# Designing a minibinder against a Fervidicoccus exonuclease

The binder covered a patch of a Fervidicoccus exonuclease where a strand ran beside a short helix. This surface offered hydrophobic side chains, exposed backbone groups and acidic residues.

Target sequence: MKVVIGLHDVSSTSRLTDFLRTLFAFDIRVDLVVLSRVTGAAAQYGLPEASKLLFKRGVSFLILQDIGDYREIFSNYKIIQYSASKGRPISKMREIGMEPERENVLLLFSGSDAGFTSGEIIEGAVVIRLPEAPRELPPESALSLVLHMLSEKGE

Starting binder, 64 residues: MTKEEVDKLIEEVEELFPDLSDLEKRILKFLRRNPEKYPKRIEVLEEIVKNGEKSIKPVLNVFV

Backbone model:
């Protein structure tokens, strides 16, 4: 399974860096980190720091301008977006037809406090939430929960 | 750059790096179809070809 991690619409330096530090606290092989609509302090100060964190781990990154580019690049990936307000509740990746050992997956999170808007839902993506977290989480927290669920096999 | 020039540039990159991953190939295809959207990455591809770089990773780690 190849895993790509995406963070969309981030303007806070600390949110960007906390997201990456959280990602690298997990024992997971990440093929690419995608950052889209990076603005404000995240763009000015966060991206240089993010580059250092990613370089240390040997992980490449890709900067995209907007959400629309994900579908074209990742057309053969299972795209999963986390949204407390728009996602269906799942407890296991199997509930969305995911075959962990055979699929390429893009896990995409919103850096916005409000989560993904309707226009930010990528065509063909599966939108999920965890039933234990009914309200929008910071992106690093949503990431942790999804990565934990991804590490649980056969349950 | 003209469509023909971009096409030739991408072909040269693919010849320099015959073992590109599926993801890397998709990124090149995306850039080939959208060269005006990410012009800095097209410039990086030109530098890779010109300088005989050993990796296309510089096209990935561009700050916009």
């Amino acid at each position: 399974m190849k895993v790509v991690i995406g963070l969309h619409d981030v303007s806070s330096t600390s949110r960007l860096t906390d997201f990456l530090r959280t990602l690298f606290a997990f024992d997971i092989r990440v093929d690419l980190v995608v950052l889209s609509r990076v603005t404000g302090a995240a763009a000015q100060y966060g991206l240089p720091e993010a580059s250092k964190l990613l370089f240390k781990r040997g992980v490449s990154f890709l900067i995209l301008q907007d959400i629309g580019d994900y579908r074209e690049i990742f057309s053969n990936y299972k795209i999963i977006q986390y949204s407390a307000s728009k996602g269906r509740p799942i407890s296991k990746m199997r509930e969305i037809g995911m075959e962990p050992e055979r699929e390429n997956v893009l896990l995409l999170f919103s850096g916005s406090d409000a989560g993904f808007t309707s226009g930010e839902i990528i065509e063909g993506a599966v939108v999920i939430r965890l039933p234990e977290a009914p309200r929008e989480l910071p992106p690093e927290s949503a990431l942790s929960l999804v990565l934990h669920m991804l590490s649980e096999k056969g349950e | 750059m003209t469509k023909e020039e971009v096409d030739k540039l991408i072909e040269e990159v693919e010849e320099l790096f015959p073992d590109l991953s599926d993801l890397e190939k998709r990124i090149l295809k995306f850039l080939r179809r959208n060269p005006e959207k990410y012009p800095k990455r097209i410039e990086v591809l030109e530098e890779i070809v010109k300088n005989g770089e050993k990796s296309i990773k510089p096209v990935l780690n561009v700050f916009v």

All structures and binding effects here were predicted by a model, and none was measured.

The binder's helix 2 lay against target Asp69, Glu72 and Ile73, and the following loop reached target Gln65. Its helix 4 and tail met the strand around target Phe61. Each trial was compared with the reference, the best design up to that point, and substitutions were carried forward only when favored.

## The binder's loops

Trial 1, Y38I, was disfavored by the calculation. Binder Tyr38 had rested against target Leu64, Gln65 and Asp69, hydrogen bonding to the Gln65 backbone and to Asp69. Isoleucine made no lasting contact, and three hydrogen bonds elsewhere disappeared. The site probably needed tyrosine's reach and hydroxyl, which a short hydrocarbon could not supply.

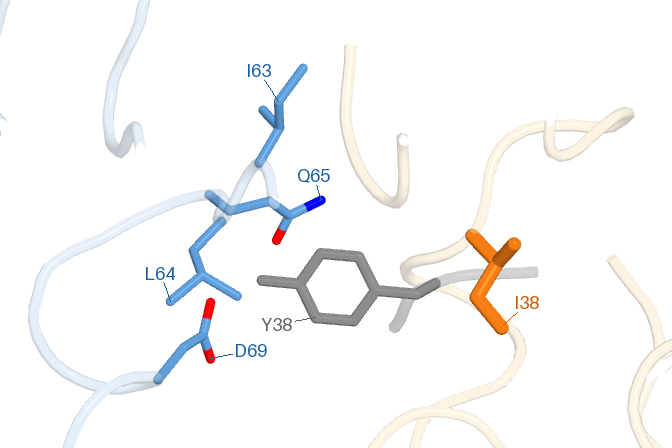
Y38I near target Leu64, Gln65 and Asp69, with the old side chain gray, the new one orange and target residues blue. Only one of the repeated predictions is pictured each time, with dashes for its possible hydrogen bonds; the text counts only contacts that most of the models share.

Trial 2, F63V, left the calculation essentially indifferent. In the binder's tail, Phe63 had touched target Leu47, Pro48, Ser51 and Phe61, while valine reached only Leu47 and Phe61. Those two hydrophobic contacts may have been the useful ones. The reference kept phenylalanine.

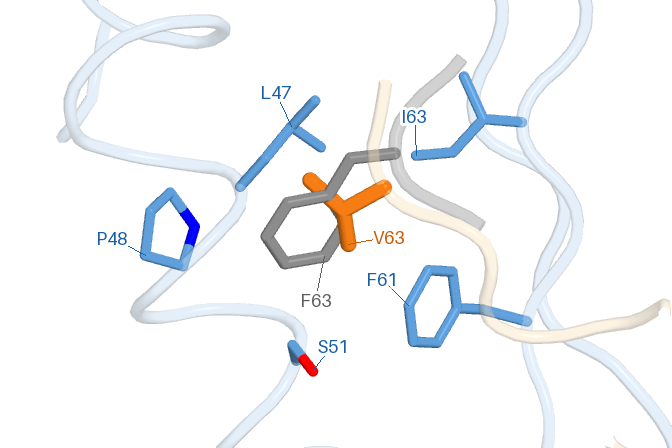
F63V beside target Leu47, Pro48, Ser51 and Phe61.

In trial 3, the calculation disfavored N34D+V62A. Binder Asn34 had hydrogen bonded to target Glu72, whereas aspartate found no steady partner, perhaps because the two acids repelled. Binder position 62 only grazed the target with either side chain, though its neighbor Phe63 lost some packing. The two substitutions' effects could not be separated.

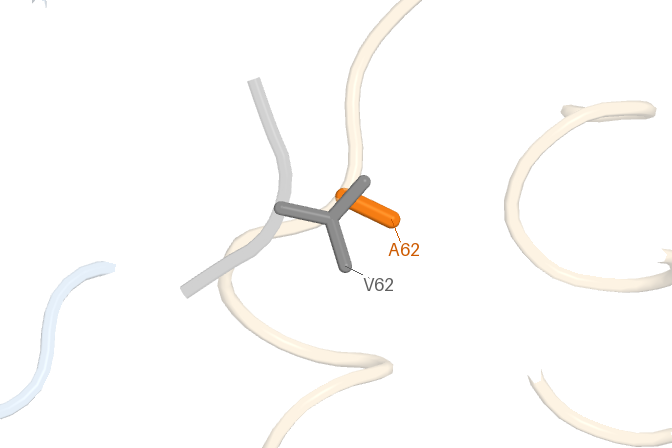
V62A, with no target residue near enough to be drawn.

## The edge of the target's strand

Trial 4, R41H+V62T, was favored by the calculation and became the reference. Arg41, in binder helix 3, had hydrogen bonded to the backbone of target Ile63; histidine merely brushed that strand. Binder Thr62 stayed as peripheral as valine had been, while binder Val64 gained packing against target Ile63. These contacts did not clearly explain the improvement.

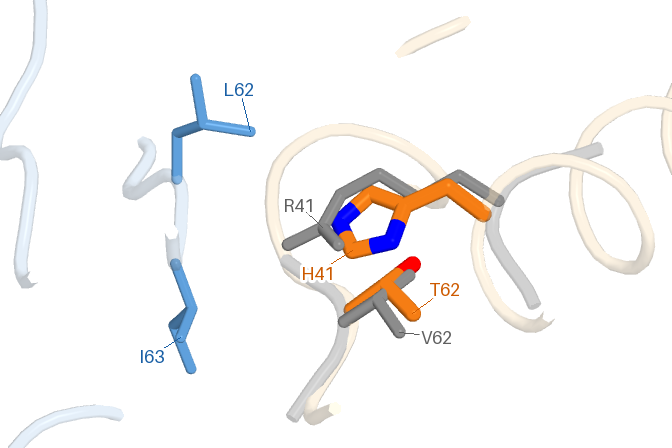
R41H+V62T near target Leu62 and Ile63.

The calculation disfavored N61E in trial 5. Asn61, in binder helix 4, had lain against target Ser60 and Phe61 and hydrogen bonded to the latter's backbone. Glutamate kept only the Phe61 packing, and binder Leu60 lost touch with target Ser60. A compact amide, able to donate as well as accept hydrogen bonds, seemed better suited to this strand edge.

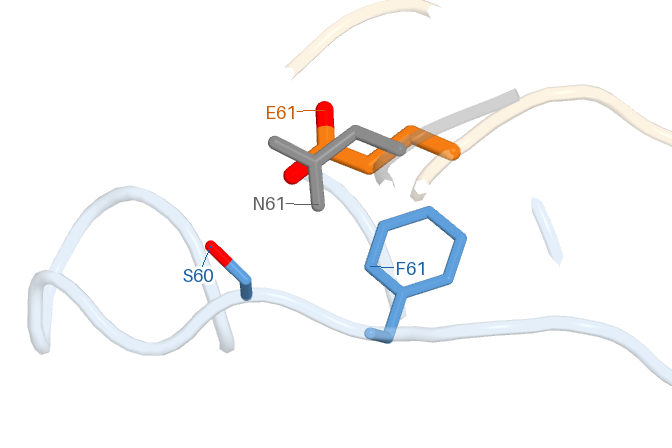
N61E beside target Ser60 and Phe61.

## Helix 2 and the flanking contacts

I27L+K37R, in trial 6, was favored by the calculation, and both substitutions entered the reference. In helix 2, Leu27 touched target Leu62 just as isoleucine had. In the loop, Arg37 kept lysine's backbone hydrogen bond to target Gln65 and its salt bridge to Asp69. It gave up a salt bridge to target Asp66 but added another hydrogen bond to Gln65. Binder Leu60 also gained contact with target Leu62. This trial alone could not divide the credit.

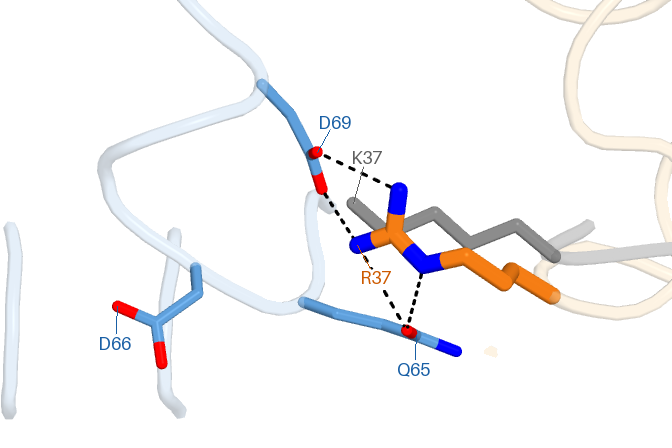
K37R beside target Gln65, Asp66 and Asp69.

Trial 7, Y38W+N61W, was strongly disfavored, and the calculation found no reliable placement for the binder. Binder Tyr38 and Asn61 had each hydrogen bonded to the target's backbone, at Gln65 and Phe61 respectively. Bulky indole rings may have disrupted either attachment, but there were no dependable new contacts to interpret.

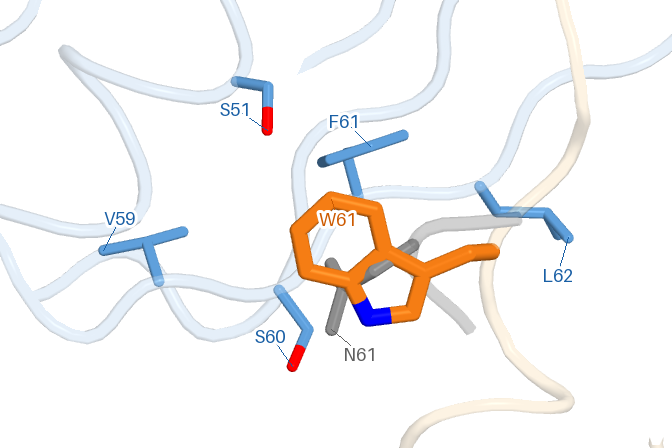
N61W laid onto the reference pose, near target Ser51, Ser60, Phe61 and Leu62.

Trial 8 introduced F30V, which the calculation disfavored. Valine in helix 2 touched the same target residues as phenylalanine: Asp69, Glu72 and Ile73. Elsewhere, binder Arg26 gained a salt bridge to target Glu72, while binder Arg37 lost a hydrogen bond to target Gln65. The broad ring presumably covered the target helix more fully, even though the partners were unchanged.

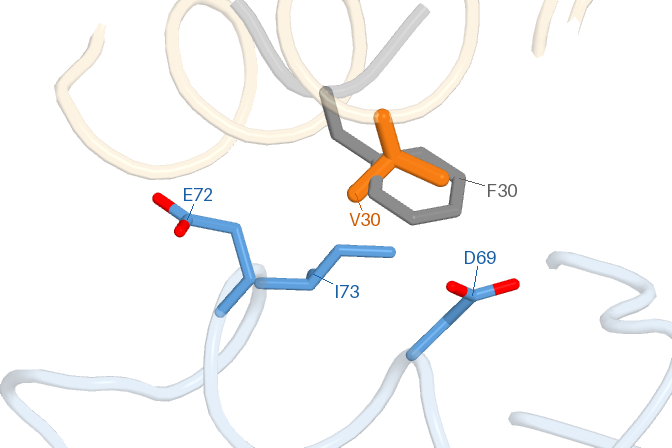
F30V against target Asp69, Glu72 and Ile73.

The calculation strongly disfavored trial 9, L27F+L60M. Binder Phe27 added target Ile73 to the existing Leu62 contact. Binder Leu60, however, had touched target Leu32, Ser60 and Leu62, and methionine retained only Leu62. Next door, binder Asn61 lost its backbone-to-backbone hydrogen bond with target Phe61. Either substitution might have shifted helix 4 along the strand.

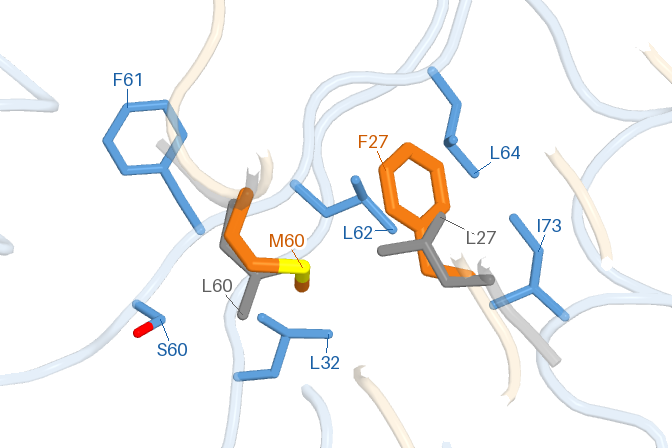
L27F+L60M among target Leu32, Ser60, Leu62 and Ile73.

## Around target Gln65, Asp69 and Leu62

R37N+Y38N was heavily disfavored by the calculation in trial 10. Binder Asn37 kept only the backbone hydrogen bond to target Gln65, and binder Asn38 held no persistent contact. Both of the loop's links to target Asp69 were gone. Polarity alone seemed insufficient, since asparagine lacked arginine's charge and the length of either original residue.

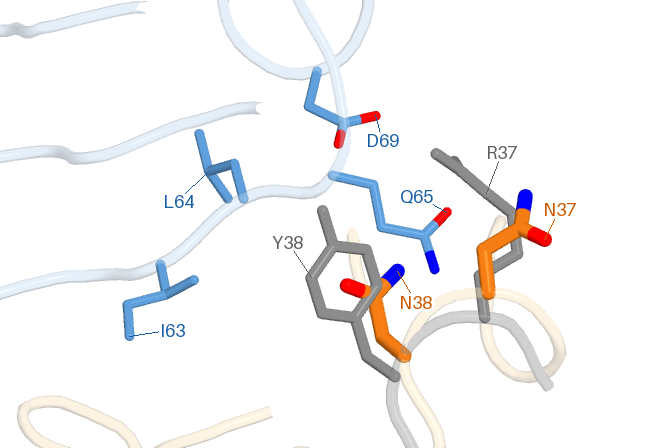
R37N+Y38N near target Leu64, Gln65 and Asp69.

Trial 11, F30R+L60M, was also strongly disfavored, with no trustworthy arrangement of the complex. Binder Phe30 had covered the target helix, and binder Leu60 had rested on the sheet. Arginine might have seemed a match for target Asp69 and Glu72, but it also put a charge near hydrophobic Ile73. Its effect could not be distinguished from methionine's.

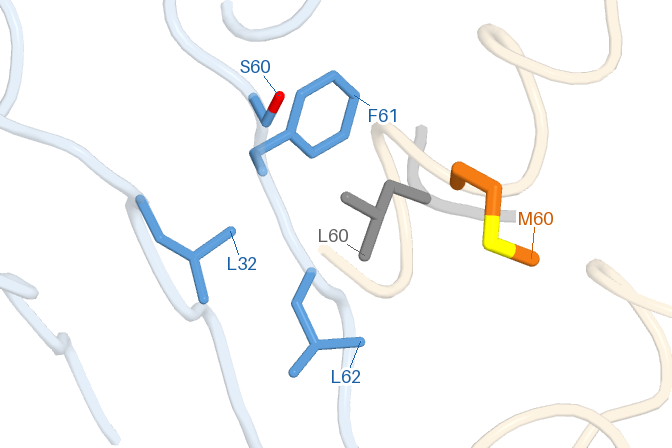
L60M near target Leu32, Ser60, Phe61 and Leu62.

In trial 12, the reversion R37K was disfavored by the calculation. Lysine preserved the salt bridge to target Asp69 and the backbone bond to Gln65, but replaced the additional Gln65 hydrogen bond with simple packing. This isolated a preference for arginine, probably because its guanidinium group could serve two partners at once.

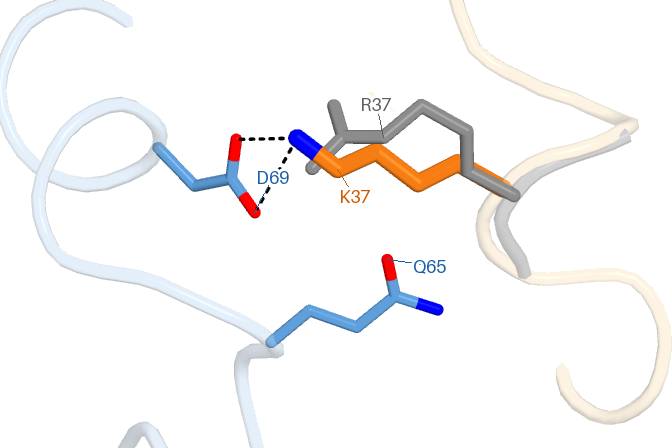
R37K beside target Gln65 and Asp69.

Trial 13 paired L27I+L60E, and the calculation disfavored it by a wide margin. Binder Ile27 still touched target Leu62. Binder Glu60 lost all of leucine's packing and only skimmed target Phe61, while binder His41 gained contacts with target Ile63. A carboxylate was plausibly a poor fit beside target Leu32 and Leu62, although the change at binder position 27 may have contributed.

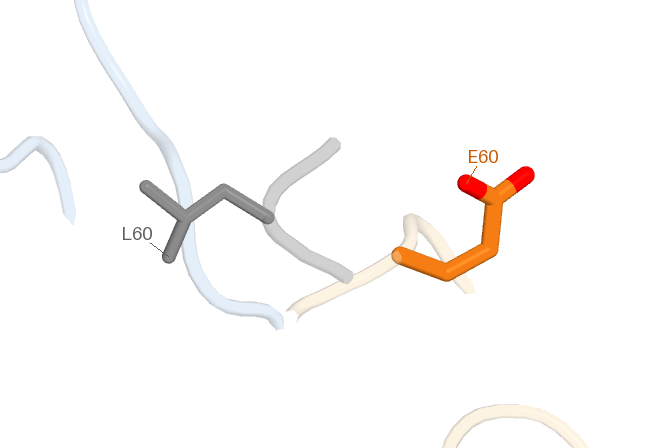
L60E with the old binder laid onto the new pose and no target residue close enough to draw.

L27V+R37Y, trial 14, was strongly disfavored by the calculation. The shorter binder Val27 scarcely reached target Leu62. Binder Tyr37 retained the backbone bond to target Gln65 but lost arginine's other hydrogen bond and the salt bridge to target Asp69. Binder Leu60 also left target Leu32 and Leu62, suggesting that both hydrophobic packing and charge pairing had suffered.

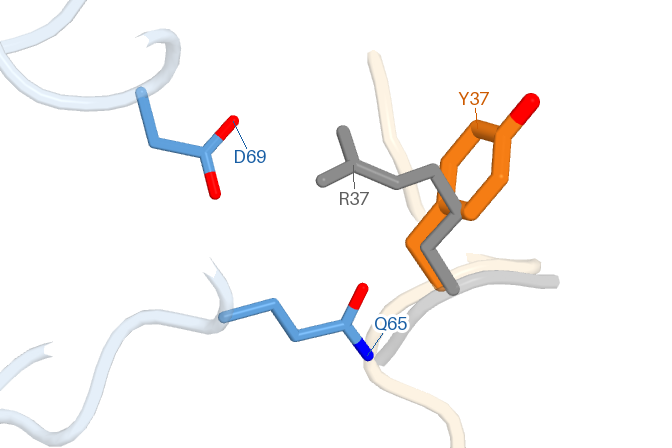
R37Y beside target Gln65 and Asp69.

## The target's Ser75–Asn76 loop

The calculation strongly disfavored R26V+N61W in trial 15. Arg26, in binder helix 2, had touched target Ile73 and Asn76 and hydrogen bonded to Ser75 and Asn76; valine kept only Ile73. Binder Trp61 lay against target Phe55 and Phe61, but both of asparagine's hydrogen bonds to the strand vanished. The added aromatic contact apparently did not offset the losses at the two sites.

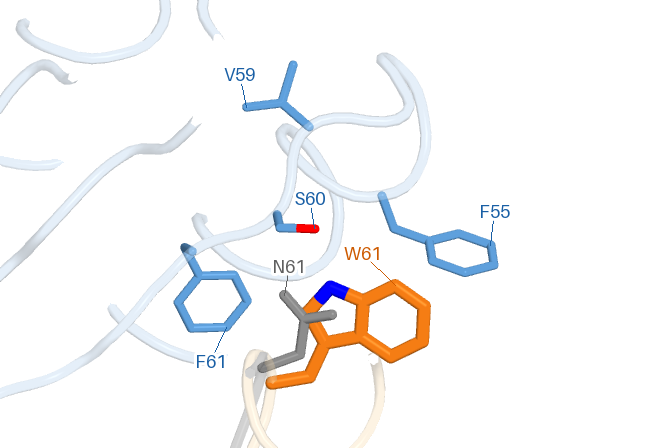
N61W among target Phe55, Val59, Ser60 and Phe61.

Trial 16, R26Y, was favored by the calculation and became the reference. Tyrosine gave up arginine's hydrogen bonds and instead lay across target Ile73, Ser75 and Asn76, while binder Leu27 gained contact with Ile73. Those hydrogen bonds were therefore dispensable when a ring took their place, probably because it covered the end of the target helix more closely.

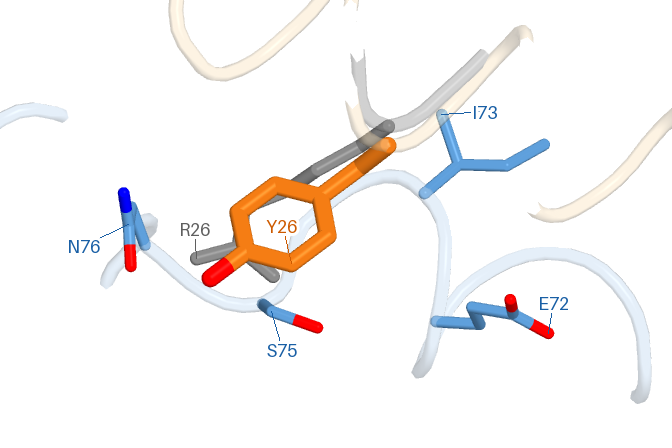
R26Y beside target Ile73, Ser75 and Asn76.

## What the surface asked of a binder

The best design carried R26Y+I27L+K37R+R41H+V62T. The calculation strongly favored it over the starting binder and predicted its interface with confidence.

Final binder: MTKEEVDKLIEEVEELFPDLSDLEKYLLKFLRRNPERYPKHIEVLEEIVKNGEKSIKPVLNTFV

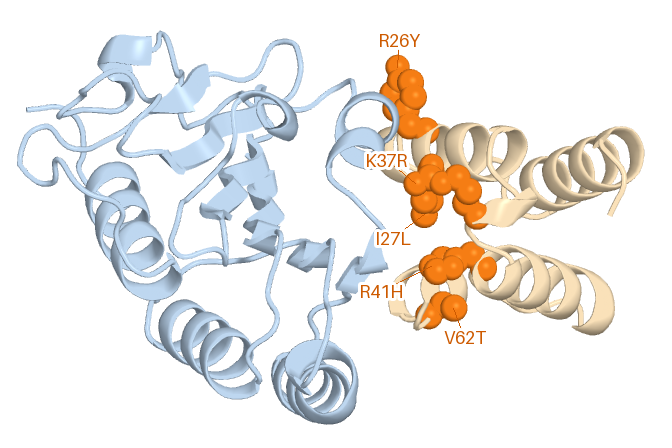
The final complex, with the target pale blue, the binder pale orange and side chains that differ from the start as orange spheres.

The predictions favored broad aromatic side chains over the target helix, with binder Tyr26 and Phe30 both meeting target Ile73. In the binder's loop, they favored Arg37 and Tyr38, long side chains that each engaged target Gln65 and Asp69. At the strand edge, they favored binder Asn61, which hydrogen bonded to the target's backbone.

Leucine was retained at binder positions 27 and 60, and histidine and threonine at 41 and 62, although these positions changed only in paired substitutions. Binder position 63 tolerated a smaller hydrophobic residue.

The predictions argued against shrinking binder positions 30 or 38, replacing Arg37, or placing glutamate at 61. Variants with tryptophan at 61, or methionine or glutamate at 60, were all strongly disfavored, though each carried a second substitution. Overall, the calculation favored rings on the target's helix, a positive charge at its Asp69, and preserved hydrogen bonds to its exposed backbone.